User: The target is a putative acyl-CoA thioester hydrolase from Bacillota, possibly just one domain of it. Where on it does the binder sit?
The target sequence is: MRSKKGEEDMRREKRVSDSSVETMHAVRPVHLNGAGRLFGGQLMEWLDEVAGLVGRRHAEHNITTASVDNLRFIHGVYLDEVVVVIGKATYVGKTSMEVRVDTYVESKDGMRRPINRAYFTMVALDEKDKPTEIPGLLIETEEEKWEWDAAKKRREMRIKRRKEGF

Model: On a surface built from several pieces: a helix carrying Gly40, Gly41, Met44, Glu45 and Asp48, a strand running from Ile63 to Phe73, a loop from Leu125 to Pro131, and a stretch near Arg162 to Phe166. It mixes greasy patches, acidic spots and open backbone. Bear in mind that the structures and outcomes we discuss are all computed, and none is a laboratory measurement.

User: The binder is an 85-residue miniprotein, and its unmodified form is our first baseline.
The starting binder sequence is: NRLDDEGYRLVYFREEERGGRTFYLRLYRNDDGRYVIIPYRSGGDFILYIDIDFTADSDFPVDDDFFIDFANYQFDRFILLVLSR

Predicted complex (target, then binder):
């Protein structure tokens, strides 16, 4: 316990809610492909922007995307629909963190249909492009604990895939 | 090269010179539909690992153009990150 007190007690922690982000985007003609659907690339950019904002708020450093897991485009999105993108931190390591990004389509009556849930791994960098330490994540609820445990499993699987395929 | 040995094929390559530095972008795809985006400069690499499980109706195929756009977006962000320090 002796060595852990000096370093662990000095590490600042931040709440999940301190970094959460919600954005909304109306789909306009410039966003559509030739089939009248939202470009998947545009949607990915909106997701990455939310993940980056969460990461920047938490880490208080420059942040970069290191991986995206479980990305799915199940349903098309069309002109005048509203895309809602919500990000929140699920796990924080020493220099990296995971952001869960939920995507919905909101209809005119305000009802939201989920269309995607992806997990972005973000790495904080200092001014020399070296990984740098970030604040810890304060886990306050059982739901947050479950998210933390699930994120650790995803991290283990990412590490395994990299050794086997890359 | 190592990615070729593991079934990855180069899909897209871009070179950009800014602020007196040269930046490279490589986008790879394997037979399982996984993509790897590698933006880097001389002396450093960052590996973005995208694992896509894509389900769509018949009018929504996954193709390389989809991920080329995302790779270019990530590349532009990488360049700005390096130049802002």
């Amino acid at each position: 316990m002796r060595s852990k007190k000096g370093e662990e007690d000095m590490r600042r922690e931040k709440r999940v809610s301190d970094s959460s982000v919600e954005t909304m985007h109306a789909v306009r003609p410039v966003h559509l492909n030739g089939a009248g659907r939202l470009f998947g690339g545009q949607l990915m950019e909106w997701l990455d922007e939310v993940a980056g904002l969460v990461g920047r708020r938490h880490a208080e450093h420059n942040i970069t995307t290191a991986s995206v897991d479980n990305l799915r485009f199940i349903h098309g999105v069309y002109l005048d629909e509203v895309v809602v993108v919500i990000g929140k931190a699920t796990y924080v390591g020493k220099t990296s963190m995971e952001v869960r990004v939920d995507t919905y389509v909101e209809s005119k009556d305000g009802m939201r249909r989920p269309i995607n849930r992806a997990y972005f791994t973000m790495v904080a960098l200092d001014e020399k492009d070296k990984p740098t330490e970030i604040p810890g994540l304060l886990i306050e609820t059982e739901e947050e604990k479950w998210e933390w445990d699930a994120a650790k499993k995803r991290r283990e699987m990412r590490i395994k895939r990299r050794k086997e395929g890359f | 090269n190592r990615l070729d040995d593991e079934g990855y094929r180069l899909v897209y390559f871009r070179e950009e010179e800014r602020g007196g530095r040269t930046f490279y972008l490589r986008l790879y795809r394997n037979d399982d539909g996984r993509y790897v985006i590698i933006p880097y400069r001389s002396g450093g690499d960052f590996i973005l690992y995208i694992d896509i499980d894509f389900t769509a109706d018949s009018d929504f195929p996954v193709d390389d153009d989809f991920f080329i756009d995302f790779a270019n977006y990530q590349f532009d962000r990488f360049i700005l990150l390096v130049l802002s320090r």

User: Phe54, on the binder's fourth strand, rests against the target's Phe73. So if I introduce Phe54Thr, does binding go down?

Model: No, it is predicted to hold steady, and the baseline stays as it was. Thr54 makes no lasting contact with the target. The binder's Phe60 also lies against Phe73, which may be why the loss is tolerated.

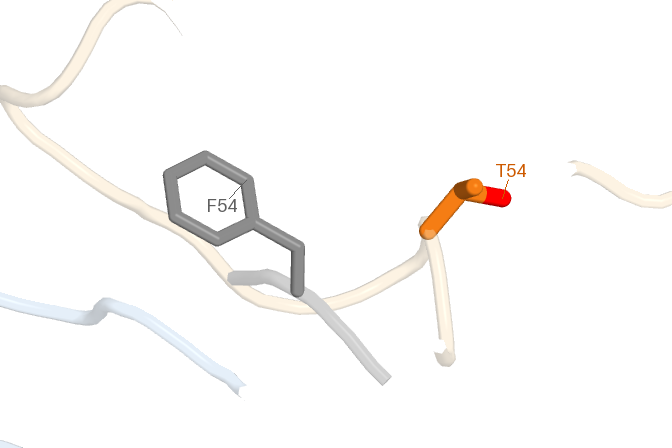
Close-up of Phe54Thr, with the old side chain in gray and the new one in orange; target residues would be blue, but none is close enough to be drawn. Throughout, dashed lines are the polar contacts of just the one model drawn; the description keeps to bonds found in a majority of the models.

User: Next is Gln74Arg, on the binder's second helix, where Gln74 hydrogen-bonds to the target's Asp48. Does this variant gain or lose affinity compared with the baseline?

Model: Neither; predicted affinity is conserved, and the substitution isn't carried forward. Arg74 forms a salt bridge with Asp48 and a hydrogen bond to Thr64, but the binder's Arg77 gives up its own salt bridge with Asp48. One charge pairing seems to replace another.

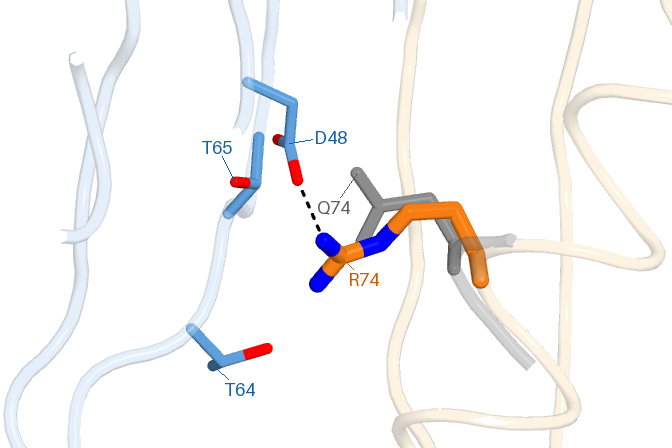
Close-up of Gln74Arg beside target residues Asp48, Thr64 and Thr65.

User: Tyr49 sits in a binder loop, against the target's Arg162 and Phe166. Does Tyr49Phe confer improved recognition?

Model: No; recognition is predicted to be unaffected, so the baseline remains. Phe49 keeps its contact with Phe166 and loses the one with Arg162. The hydroxyl that is removed made no hydrogen bond to the target, so little may have been given up.

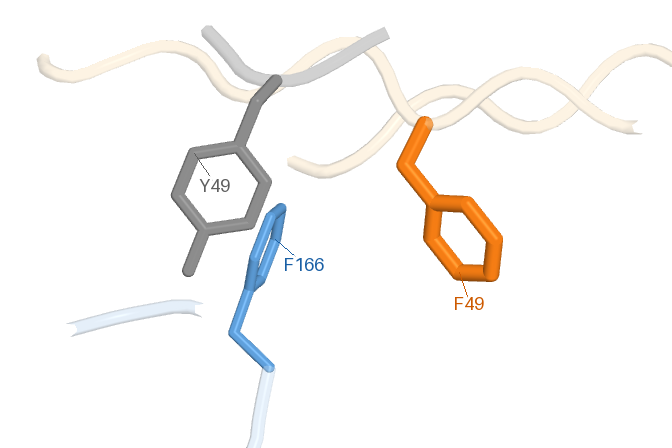
Close-up of Tyr49Phe beside the target's Phe166.

User: Ala56, at the end of the fourth strand, has no steady contact with the target. I'm worried Ala56Met might wreck binding. Should I be?

Model: No, the prediction is that it leaves binding alone. The baseline doesn't change. Met56 finds no steady target contact either, so the extra bulk probably has little to act on.

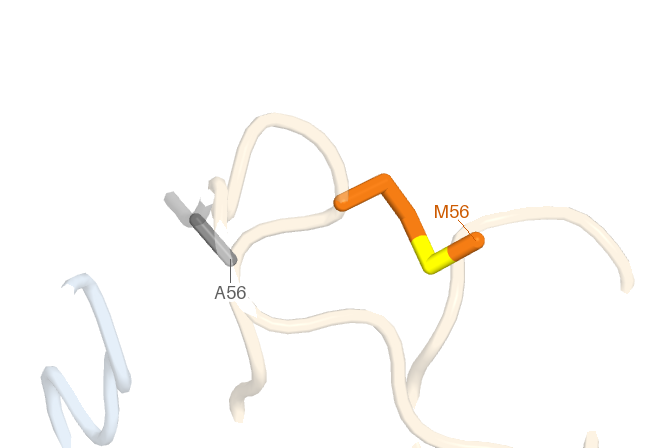
Close-up of Ala56Met, with no target residue near enough to be drawn.

User: And if I introduce something larger and aromatic there, Ala56Phe, does binding go down?

Model: No, it again holds steady by prediction, and the baseline is kept. Phe56 also fails to reach the target, which suggests that side-chain size matters little here in this version of the binder.

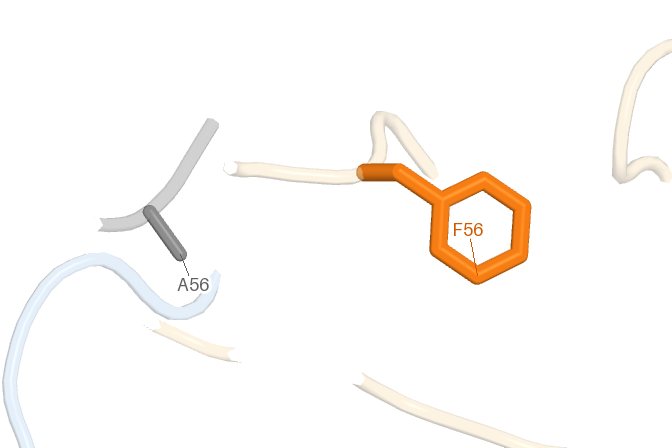
Close-up of Ala56Phe, with no target residue near enough to be drawn.

User: Now a pair, Arg2Glu with Phe70Ala. Arg2, on the first helix, hydrogen-bonds to the backbone of the target's Phe166 and lies against its ring. Phe70, on the second helix, covers Met44 and Asp48. Does the variant gain or lose affinity?

Model: It is predicted to lose affinity, so neither substitution is kept. Neither new side chain is placed with confidence. The pair gives up a positive charge and a large aromatic ring, and nothing here shows which loss matters more.

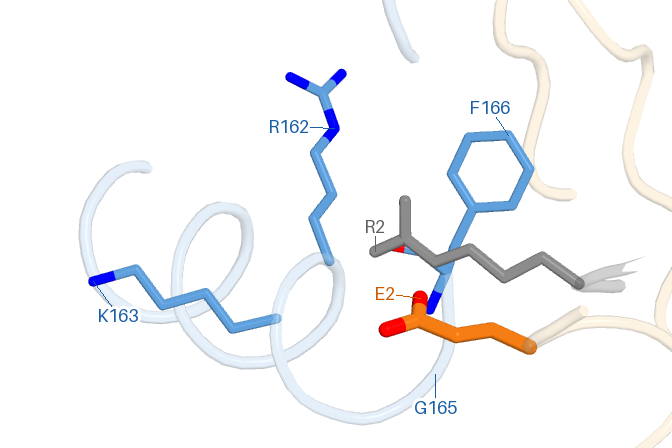
Close-up of Arg2Glu beside target residues Arg162, Lys163, Gly165 and Phe166.

User: Another pair is Ala56Gly with Phe66Tyr. Ala56 still touches nothing, while Phe66, on the second helix, lies against the target's Gly40, Met44 and Phe73. Does this confer improved recognition?

Model: No; predicted recognition is unchanged, and the baseline stands. Tyr66 keeps only the contact with Gly40, and Gly56 makes none. The contacts don't explain why those losses cost nothing.

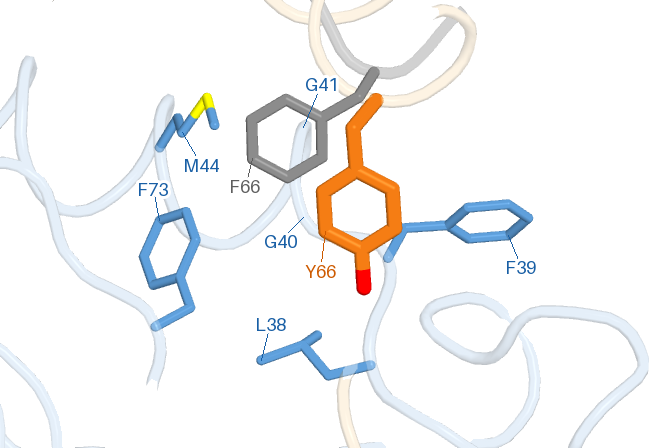
Close-up of Phe66Tyr beside target residues Leu38, Phe39, Gly40, Gly41, Met44 and Phe73.

User: Arg85, the binder's last residue, forms a salt bridge with the target's Asp129 and hydrogen-bonds to the backbone of Lys128. I'm worried Arg85Gln might wreck binding. Should I be?

Model: No, binding is predicted to stay about the same, with no change of baseline. Gln85 moves its contact to Glu127. The salt bridge is lost, yet new backbone pairing between the binder's Thr55 and the target's Phe73 may compensate.

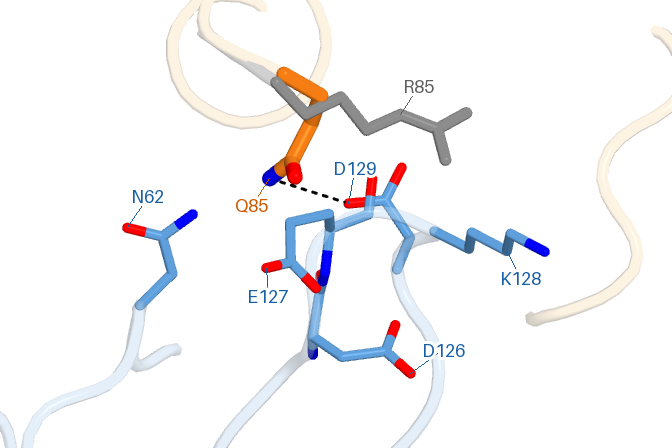
Close-up of Arg85Gln beside target residues Asn62, Asp126, Glu127, Lys128 and Asp129.

User: Tyr73, on the second helix, lies against the target's Glu45 and Asp48 and hydrogen-bonds to Asp48. So if I introduce Tyr73Lys, does binding go down?

Model: No, the prediction has it holding steady, and the baseline is unchanged. Lys73 isn't placed reliably, so its contacts are uncertain. A positive charge near two acids is at least compatible chemistry, which may offset the lost ring.

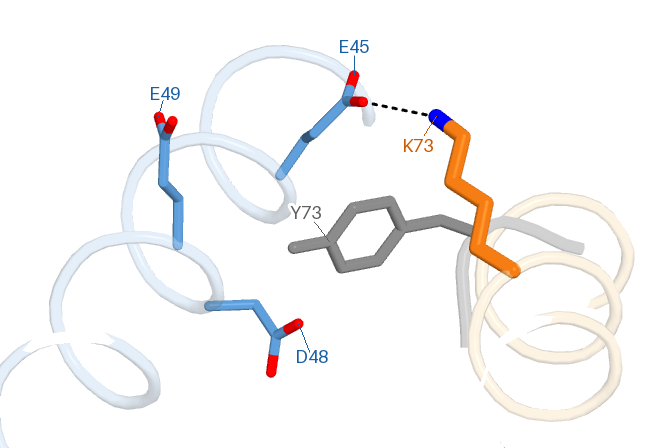
Close-up of Tyr73Lys beside target residues Glu45, Asp48 and Glu49.

User: Asp51, on the fourth strand, forms a salt bridge with the target's Arg161, and its backbone pairs with Val68. Does the Asp51His variant gain or lose affinity?

Model: It is predicted to gain affinity, and His51 joins the baseline. The backbone pairing now takes in Ala66 as well as Val68, and the imidazole ring rests against Arg162. That broader contact may outweigh the lost salt bridge, though the contacts don't settle it.

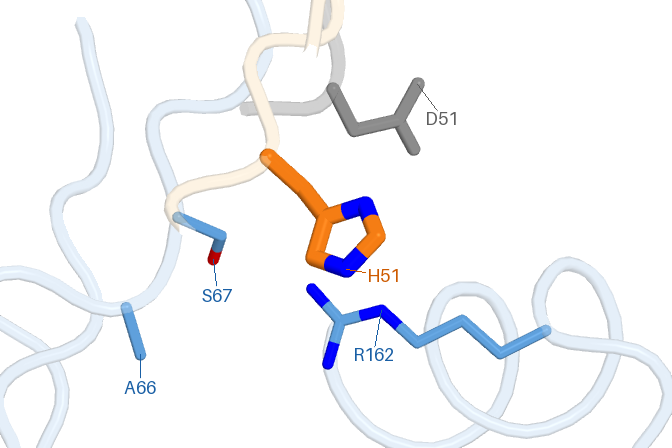
Close-up of Asp51His beside target residues Ala66, Ser67 and Arg162.

User: With His51 in place, consider Phe46Gln together with Tyr73His. Phe46, in a loop, touches the target's Asp129; Tyr73 still holds Glu45 and Asp48. Does the pair confer improved recognition?

Model: No, recognition is predicted to worsen, and both are dropped. His73 keeps all of the tyrosine's contacts, including the hydrogen bond to Asp48, while Gln46 only grazes Asp129 and Lys130. The loss of a greasy ring at position 46 is the likelier cause, but the pair was never separated.

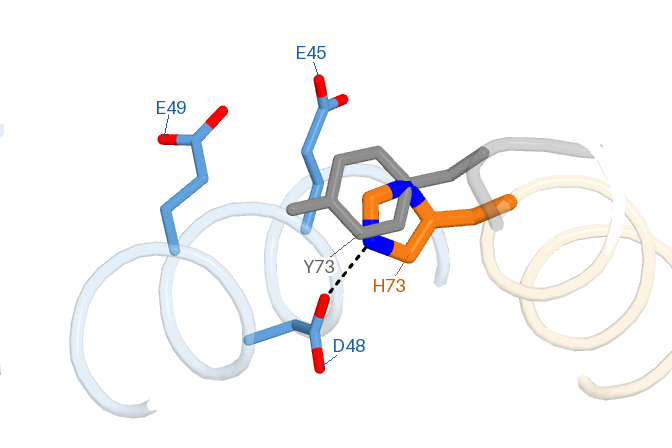
Close-up of Tyr73His beside target residues Glu45, Asp48 and Glu49.

User: Next, Pro61Gly with Phe66Asp. Pro61, in a loop, has no steady target contact; Phe66 lies against Gly40, Met44 and Phe73. I'm worried this pair might wreck binding. Should I be?

Model: No, it should enhance it: the predicted gain is large, and both substitutions join the baseline. Asp66 hydrogen-bonds to the backbone of Gly40 and Gly41, which phenylalanine's side chain cannot do. That may be the main benefit, but Gly61, which makes only a marginal contact with Arg37, could contribute too.

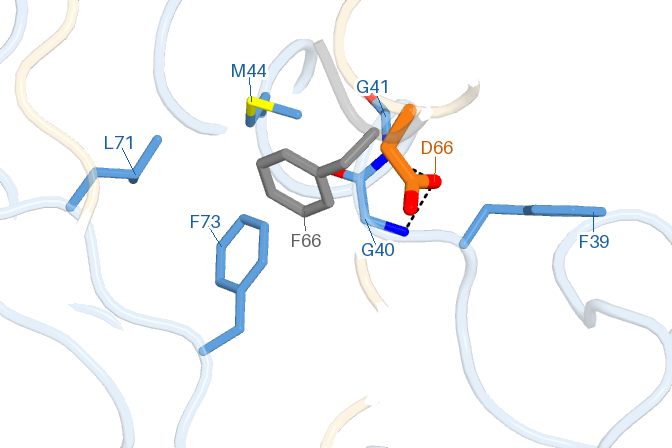
Close-up of Phe66Asp beside target residues Phe39, Gly40, Gly41, Met44, Leu71 and Phe73.

User: Phe60, in the same loop, covers the target's Phe73, His75 and Gly76. So if I introduce Phe60Ser into this new baseline, does binding go down?

Model: No, it is predicted to go up, and Ser60 is carried forward. Serine still touches Phe73 but lets go of His75 and Gly76. Elsewhere the binder's Phe46 now meets Pro131 and its Leu48 meets Ala66. A smaller side chain may let the neighboring contacts settle better.

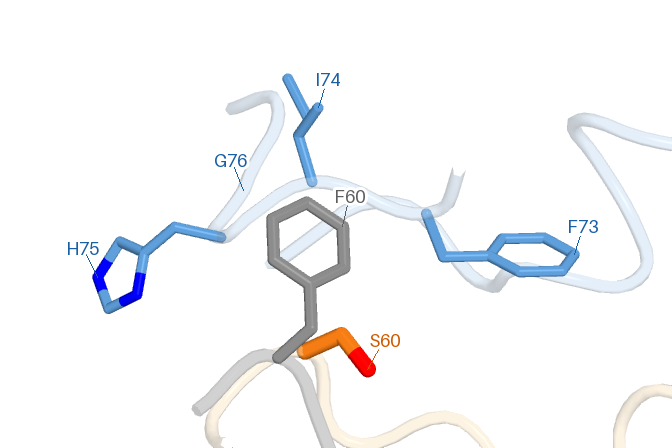
Close-up of Phe60Ser beside target residues Phe73, Ile74, His75 and Gly76.

User: Back to position 54, where the phenylalanine now rests against both Leu71 and Phe73 of the target. Does Phe54Leu gain or lose affinity?

Model: It is predicted to lose affinity, so Phe54 stays. Leu54 touches the same two residues, but without an aromatic ring to set against Phe73. That may matter more here than it did for threonine in the starting design, when Phe60 was still present.

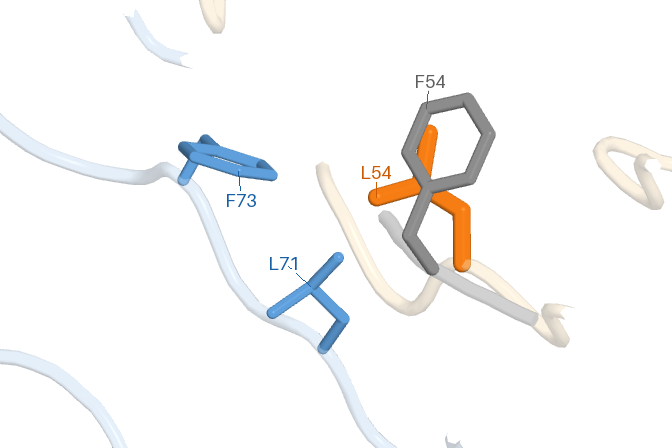
Close-up of Phe54Leu beside target residues Leu71 and Phe73.

User: What about Ala56Gly with Arg85Gln? In this baseline Ala56 does touch the target's Phe73, and Arg85 lies against Glu127 and forms a salt bridge with Asp129. Does the pair confer improved recognition?

Model: No, recognition is predicted to worsen, and the baseline is retained. Gly56 loses its contact, and Gln85 exchanges the salt bridge for a hydrogen bond to Asp129. Losing a methyl group and a charge could each contribute; the pair doesn't tell us which dominates.

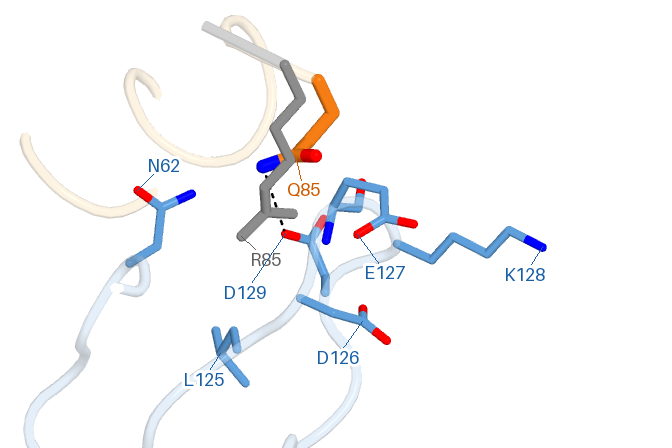
Close-up of Arg85Gln in the later baseline, beside target residues Asn62, Leu125, Asp126, Glu127, Lys128 and Asp129.

User: Now Asp57Ala with Phe67Tyr. Asp57, in a loop, pairs through its backbone with the target's Phe73 and touches Ile74. Phe67, on the second helix, lies against Met44 and Phe73. I'm worried this might wreck binding. Should I be?

Model: Yes, binding is predicted to worsen by a large margin, and neither is kept. Ala57 loses the backbone pairing and has only a faint contact with Ile74; Tyr67 holds Met44 but not Phe73. Both changes weaken the hold on Phe73, a plausible cause, though their shares can't be divided.

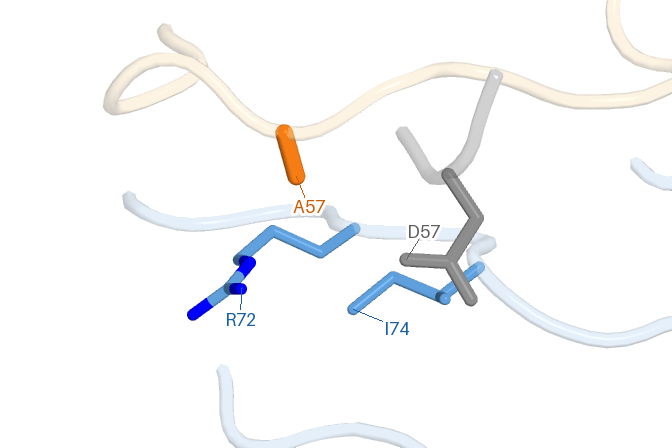
Close-up of Asp57Ala beside target residues Arg72 and Ile74.

User: Leu48, in a loop, rests against the target's Thr64 and Ala66. So if I introduce Leu48His, does binding go down?

Model: Yes, it is predicted to drop, and Leu48 remains. His48 gains hydrogen bonds to Thr64 and to the backbone of Thr65, but loses Ala66. The new polar contacts apparently don't repay the lost greasy one.

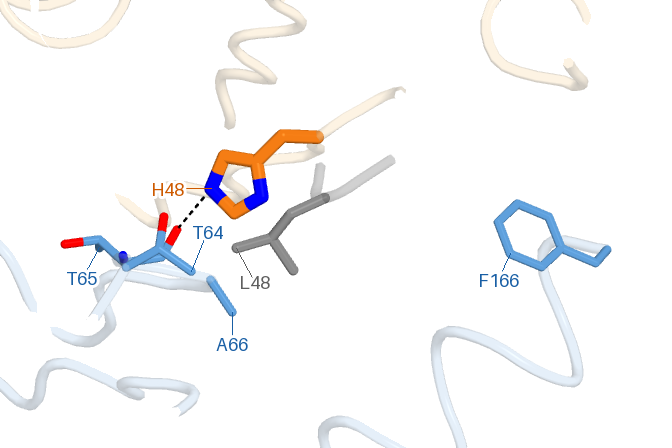
Close-up of Leu48His beside target residues Thr64, Thr65, Ala66 and Phe166.

User: Consider Phe46Asn with Arg85Ala. Phe46 now lies against the target's Leu125, Pro131 and Phe166; Arg85 has its salt bridge with Asp129 and its contact with Glu127. Does the variant gain or lose affinity?

Model: It is predicted to lose affinity, and neither is adopted. Asn46 hydrogen-bonds to the backbone of Asp129 but leaves the greasy cluster, while Ala85 keeps Glu127 and loses the salt bridge. Either loss could be responsible.

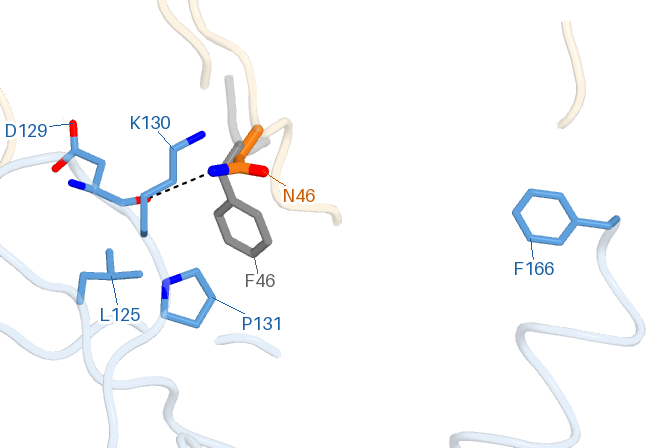
Close-up of Phe46Asn beside target residues Leu125, Asp129, Lys130, Pro131 and Phe166.

User: Which design comes out best overall?

Model: The one carrying Asp51His, Phe60Ser, Pro61Gly and Phe66Asp. It is predicted to be far better than the starting design, though whether it truly binds is unknown.
The final binder sequence is: NRLDDEGYRLVYFREEERGGRTFYLRLYRNDDGRYVIIPYRSGGDFILYIHIDFTADSDSGVDDDDFIDFANYQFDRFILLVLSR

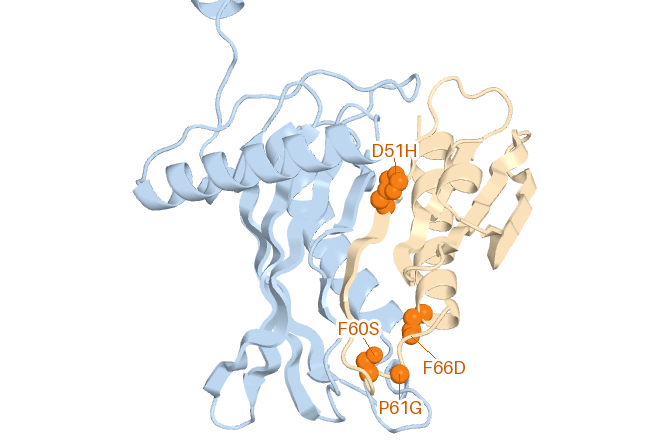
The whole final complex, with the target in pale blue, the binder in pale orange, and the side chains that differ from the start as orange spheres.

User: So what does this target want from a binder?

Model: The predictions favor matching each patch with its own chemistry. Beside Gly40 and Gly41, they favor a short acidic side chain at position 66 that can hydrogen-bond to the backbone, with the caution that Asp66 arrived alongside Gly61. Tyrosine there, tested with Ala56Gly, brought no gain.

Along the target's strand, they favor histidine at 51, near Arg162, and serine over phenylalanine at 60. Around Leu71 and Phe73, keep phenylalanine at 54: leucine is predicted to be worse in the later baseline, even though threonine was neutral at the start. Keep Asp57 and Phe67 as well, since changing them together is costly. Leu48 should stay greasy against Thr64 and Ala66.

Near Leu125, Pro131 and Phe166, a large greasy residue at 46 looks preferable. Glutamine and asparagine both appear in weaker variants, but each had a partner. Arg85 was replaceable at first; later, its loss coincided with weaker predictions, again only in pairs. Arg2 and Phe70 are also best kept, as changing both hurts.

Some positions look forgiving. Near the acidic Glu45 and Asp48, position 73 accepted lysine and position 74 accepted arginine, while 49 accepted phenylalanine, all without gain. Position 56 tolerated larger side chains in the starting design, but that was not retested once Ala56 touched Phe73. Above all, avoid trading a well-placed greasy contact for a polar one just because a new hydrogen bond appears; Leu48His shows that most clearly.